A binder for this site on the multi-ubiquitin domain-containing protein from Actinomycetes had to fit a surface of strands and loops where nonpolar side chains lay among charges of both signs. Covering such a surface displaces water, which is favorable over hydrocarbon but costly for polar groups left without partners. Every structure and binding verdict here was computed rather than measured.

Target: MSNTISADQADSRAASAGKPQRSYEIAVNGELSEVQNERMTFDQVVAIAYPVPPGPDTVYTVTFRGAKGRHHEGELAAGESVIVKKKGTAFDVTPTGKS

Starting minibinder, 66 residues: SLLRALYDLARRNLSPRGRRVLERIRNSDGPPRETAEWIYIVFRDQFRDPRALREFRRIYRRIKAQ

Predicted structure:
Amino acid sequence: MSNTISADQADSRAASAGKPQRSYEIAVNGELSEVQNERMTFDQVVAIAYPVPPGPDTVYTVTFRGAKGRHHEGELAAGESVIVKKKGTAFDVTPTGKS
Amino acid sequence: SLLRALYDLARRNLSPRGRRVLERIRNSDGPPRETAEWIYIVFRDQFRDPRALREFRRIYRRIKAQ
Repeated sequence: MSNTISADQADSRAASAGKPQRSYEIAVNGELSEVQNERMTFDQVVAIAYPVPPGPDTVYTVTFRGAKGRHHEGELAAGESVIVKKKGTAFDVTPTGKS
Repeated sequence: SLLRALYDLARRNLSPRGRRVLERIRNSDGPPRETAEWIYIVFRDQFRDPRALREFRRIYRRIKAQ
């Protein structure tokens, strides 16, 4: 006897939750990406640029341009984040400290 | 037009992968000035040829001045 209810059945009341209503079109190393959150962390941006890391000890430099807020462009350090525009924010991710 | 010139310069100077991205931007429904800005923001650090980059910046500045 199985009394397990699938996640789809448990989510029937949430079926009216729409598709993501906000998407943000960013560029990473000249390639477009859609993200669902305006806040982009260093680690998230690196993961977009290098989903298969070149090596376990790679150090990255991340720069950005066209961001929201007081600092529209600059360097994004590890542990930091930037707020992206709906469209118009770009990142460059460069391996700089090889392992 | 200046947008066309910006597009043609980028197309000549990008990798095949970059050209596919450029085409997606061109085919969006955005206003021409917004489209030009997006092309510039995405690609200004993707050019290998410094002369092409200088001309790319020059054309973009002319679009912004309109």

The binder's second helix lay against target E31 and L32, with binder R17 forming a salt bridge to E31. Its third helix and the following loop reached from target E25 and A27 to R65, E73 and D92. Each trial made one swap in the parent sequence, the best design up to that point.

With G18Q, the predicted complex was about as tight as with the parent sequence. Neither glycine nor glutamine at this second-helix position made steady contact with the target, which may explain the indifference. Glycine was retained.

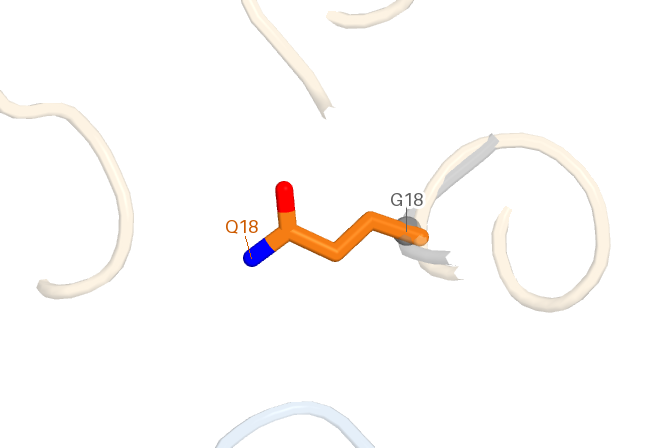
G18Q, with the old binder overlaid on the new pose, the old side chain gray and the new orange; target residues, blue in close-ups, are too distant to appear. Here and below, any dashes link polar atoms that lie close in one sampled model; the text follows the consensus of the predictions, so the two can differ.

The modelled interface for I41D was far worse than that of the parent sequence. Binder I41, in the third helix, had made a backbone hydrogen bond to target R65, whereas the variant had no reliable pose. Aspartate might seem a natural partner for arginine, but stripping water from its charge may have cost more than any pairing returned.

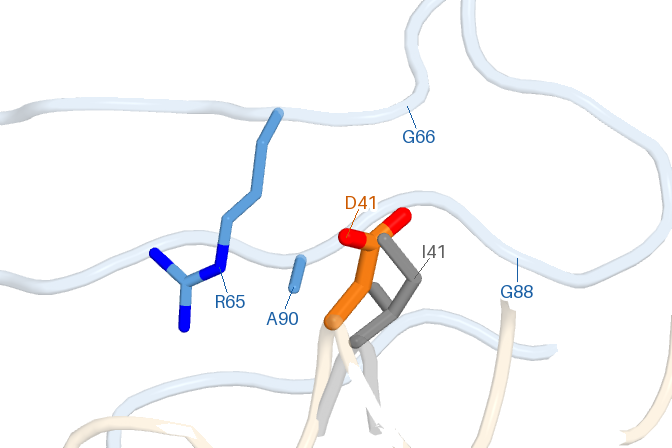
I41D beside target R65, G66, G88 and A90.

Making I25F sent predicted binding sharply down. Isoleucine had rested against target L32 from the second helix, and with phenylalanine the binder could not be placed confidently. Both residues are nonpolar, so the ring's size or shape was the likelier difficulty.

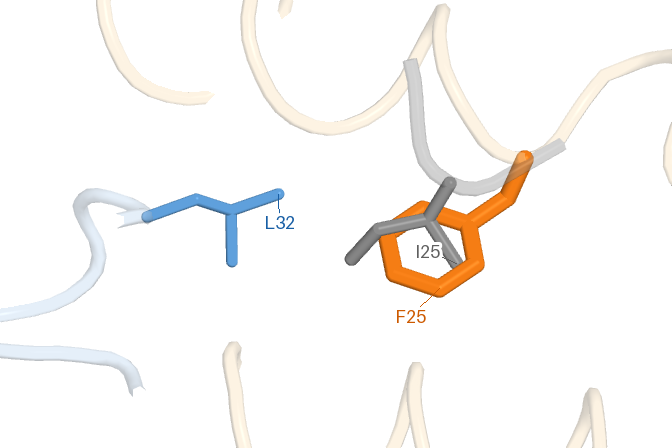
I25F overlaid on the earlier pose, beside target L32.

E34Q was predicted to make the binder hold the target less well. Neither residue at this third-helix position touched the target steadily, but binder R24 lost its contact with target L32. The effect was presumably indirect, and the contacts did not reveal its route.

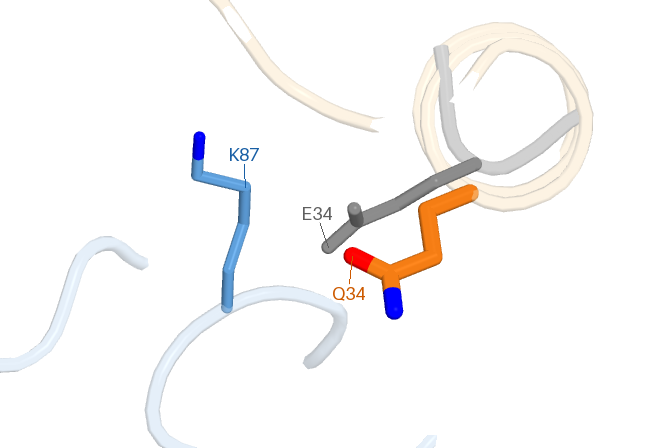
E34Q with target K87.

The affinity expected of R44Y trailed far behind that of the parent sequence. From the loop, binder R44 had formed a salt bridge with target E73 and lain against target R65 despite their like charges. Tyrosine could not supply that bridge, a possible reason why no dependable pose emerged.

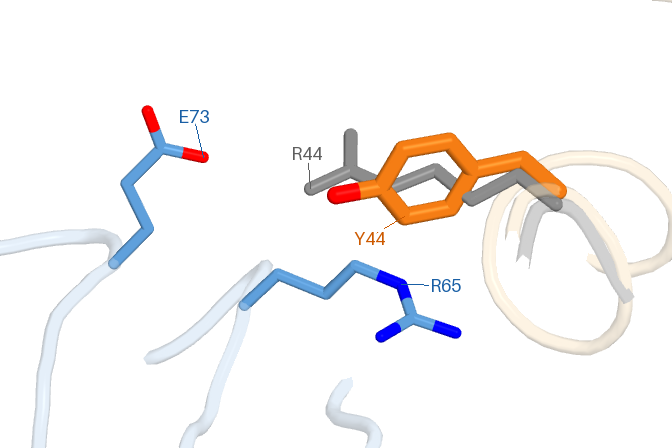
R44Y with target R65 and E73.

When Q46N was applied, computed binding fell steeply. The loop glutamine had touched target G30 and hydrogen-bonded to target D92, while the variant's placement was uncertain. Asparagine carries the same amide on a chain one carbon shorter, suggesting that reach mattered.

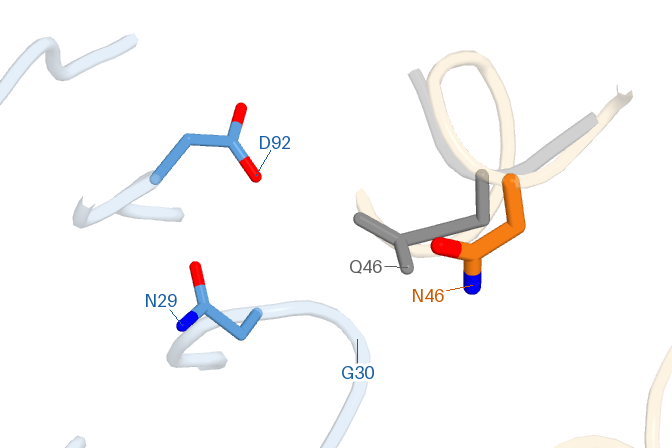
Q46N overlaid on the earlier pose, with target N29, G30 and D92.

With W38Y, the predicted complex was far looser than with the parent sequence. Binder W38, in the third helix, had hydrogen-bonded to target E25 and nestled among E25, I26, A27, L32, K87, G88 and T89. Tyrosine yielded no convincing pose. Although also an aromatic hydrogen-bond donor, it probably could not span the same surface with one ring.

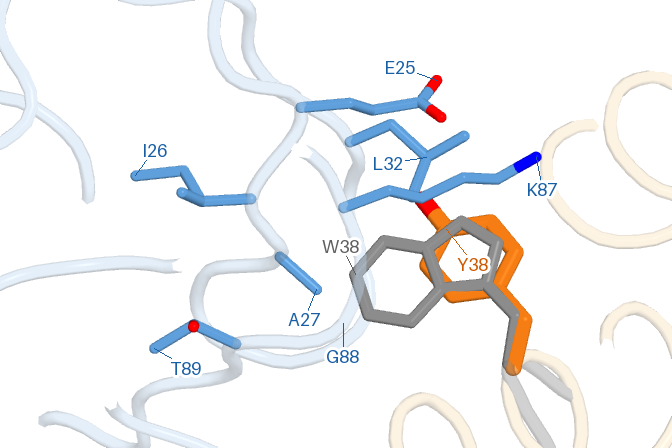
W38Y overlaid on the earlier pose, with target residues including E25, A27, L32 and K87.

The modelled interface for R44K was much poorer than that of the parent sequence. Lysine kept the positive charge, yet the pose that had set binder R44 against target R65 and E73 was no longer assured. As tyrosine had also failed, arginine's flat, charged guanidinium group seemed important: it can both stack and form salt bridges.

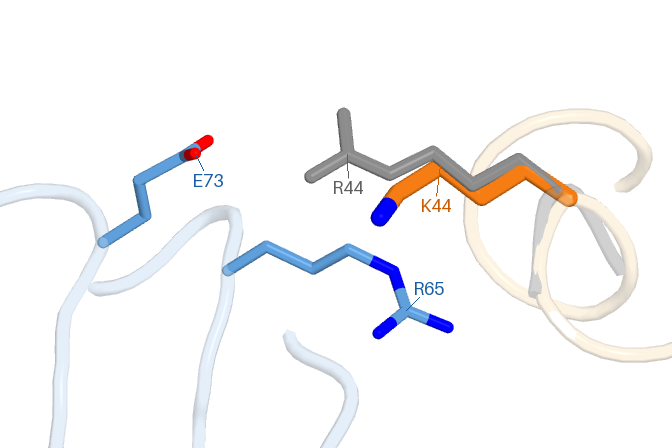
R44K overlaid on the earlier pose, with target R65 and E73.

Making V21I lowered predicted binding greatly. Valine had fitted against target E31 and L32 from the second helix, and one added carbon left the binder without a trustworthy placement. There was probably little spare room beside this strand.

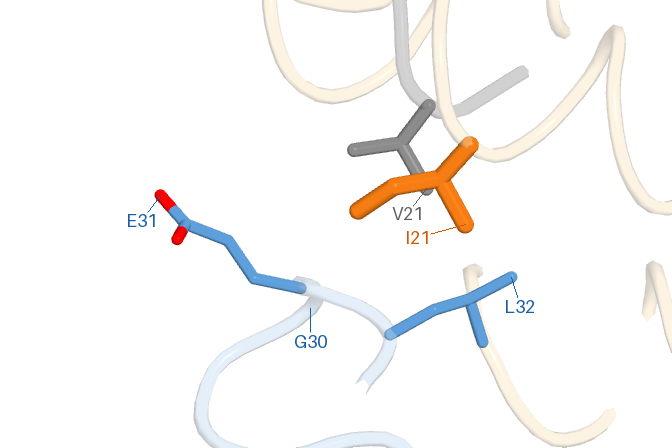
V21I beside target G30, E31 and L32.

W38R was predicted to make the design bind far worse. Arginine could in principle have paired with target E25, but no reliable pose replaced tryptophan's broad contact. Together with the tyrosine result, this pointed to a need for the large indole ring.

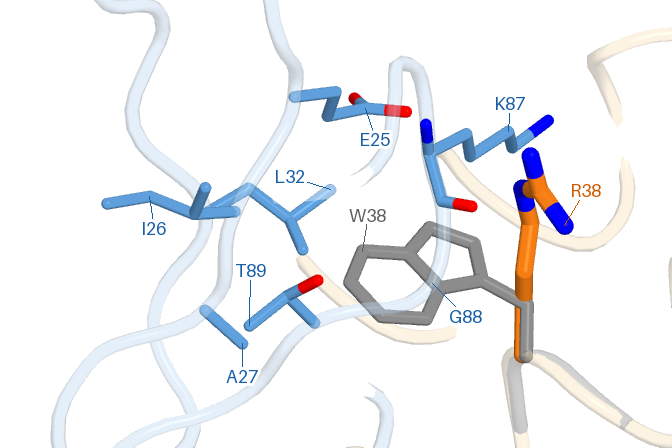
W38R overlaid on the earlier pose, with target residues including E25, A27, L32 and K87.

The affinity expected of R24Q roughly equalled that of the parent sequence, which stayed unchanged. Glutamine leaned on target L32 from the second helix as arginine had, so that contact apparently needed no charge. Binder Q46 lost its contact with target G30 and its hydrogen bond to target D92, suggesting that those interactions alone did not explain the failure of Q46N.

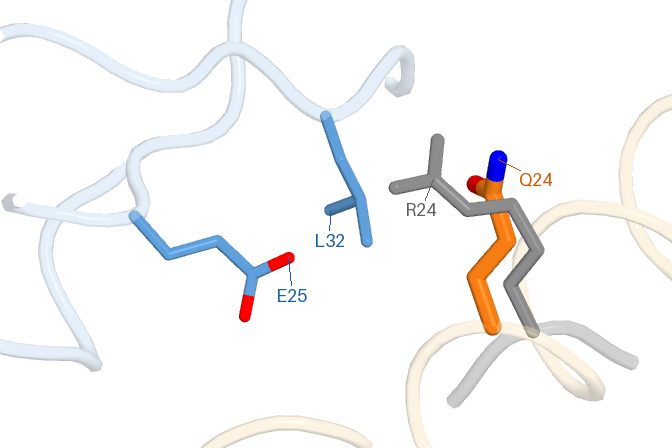
R24Q with target E25 and L32.

When D45N was applied, computed binding rose. The loop aspartate had formed a salt bridge with target R65 but also sat near the negative charge of target D92. Asparagine gave up the bridge and instead lay against D92, hydrogen-bonding to it. Turning a repulsion into a hydrogen bond evidently outweighed the lost ion pair, and the variant became the parent sequence.

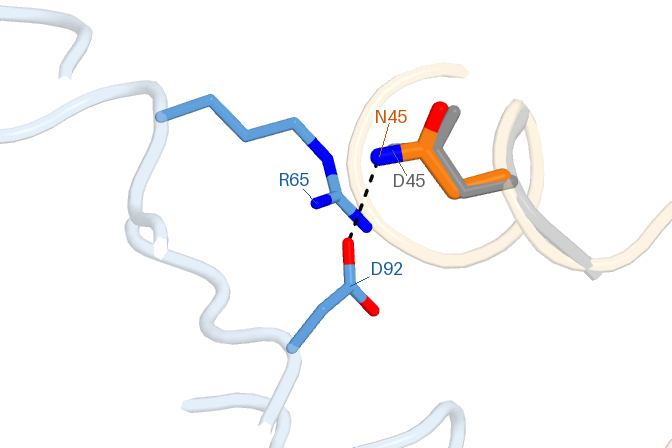
D45N with target R65 and D92.

With V21S added, the predicted complex was tighter than with the parent sequence. Valine had only pressed against target E31 and L32, whereas serine kept the L32 contact and hydrogen-bonded to the backbone of target G30 and L32. Binder I25 regained a lapsed contact with target L32, and binder F43 met target G30. A small hydroxyl-bearing residue seemed to suit a space too cramped for isoleucine. The swap was carried forward with D45N.

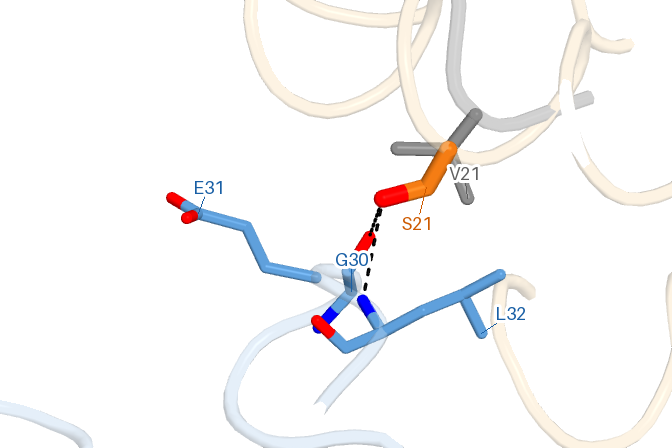
V21S beside target G30, E31 and L32.

The modelled interface for R44N was worse than that of the new parent sequence. Asparagine made no steady target contact where arginine had reached target R65 and E73. Packing was also lost between binder I41 and target R65, and between binder N45 and target D92. The long arginine may therefore have steadied its neighbors too, and it was kept.

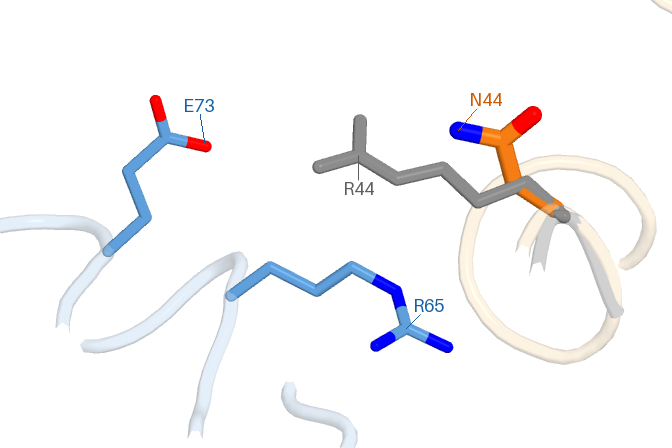
R44N with target R65 and E73.

Making V42N drove predicted binding far down. From the third helix, valine had covered target A27 and G30 and made a backbone hydrogen bond to target R65. The variant could not be positioned with confidence, perhaps because its amide lacked partners on this largely nonpolar patch.

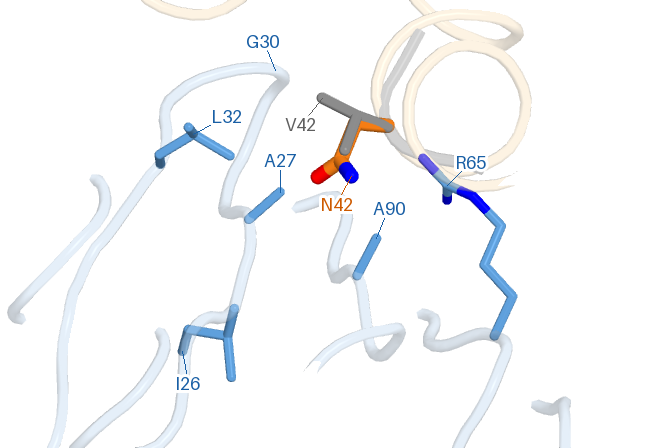
V42N overlaid on the earlier pose, with target residues including A27, G30, R65 and A90.

V42A was predicted to make the design bind better, and it was kept. Alanine only grazed target A27, G30, R65 and A90. Binder W38 recovered contact with target A27, while binder S21 lost its hydrogen bond to target G30. Being small and, unlike asparagine, nonpolar, alanine may have let the tryptophan settle without burying a polar group.

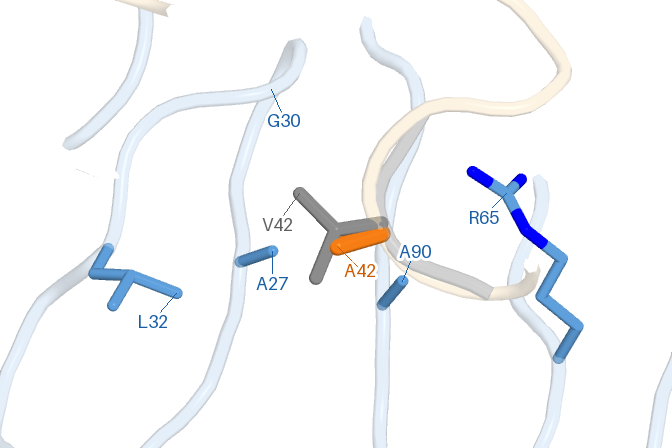
V42A with target A27, G30, L32, R65 and A90.

The best design overall carried D45N+V21S+V42A. Its interface was modelled with confidence, and its predicted binding was far better than that of the starting binder.

Final sequence: SLLRALYDLARRNLSPRGRRSLERIRNSDGPPRETAEWIYIAFRNQFRDPRALREFRRIYRRIKAQ

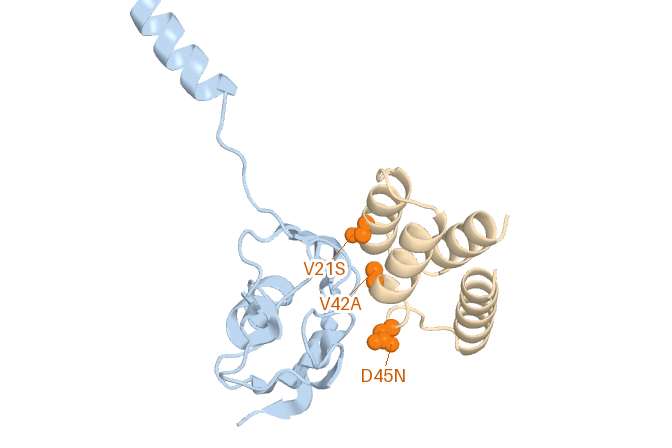
The whole final complex, with the target pale blue, the binder pale orange and the side chains changed by D45N+V21S+V42A as orange spheres.

The predictions favored a binder anchored by tryptophan at position 38, hydrogen-bonded to target E25 and spread over the surface around A27. Near it they preferred small residues matched to their surroundings: serine at 21 for the backbone of target L32, and alanine at 42 by target A27. Binder I25 and either arginine or glutamine at 24 covered target L32, while the salt bridge from binder R17 to target E31 persisted untested.

In the binder's loop, the predictions favored arginine at 44 against target R65, neutral asparagine at 45 facing target D92, and glutamine at 46 against target N29 and G30. The final model lacked the salt bridge to target E73, so that bridge was probably not arginine's whole contribution. The changes to avoid were added bulk at binder positions 21 and 25, aspartate at 41, asparagine at 42 and, for unclear reasons, glutamine at 34. Even close chemical relatives were predicted to be poor substitutes at 38, 44 and 46.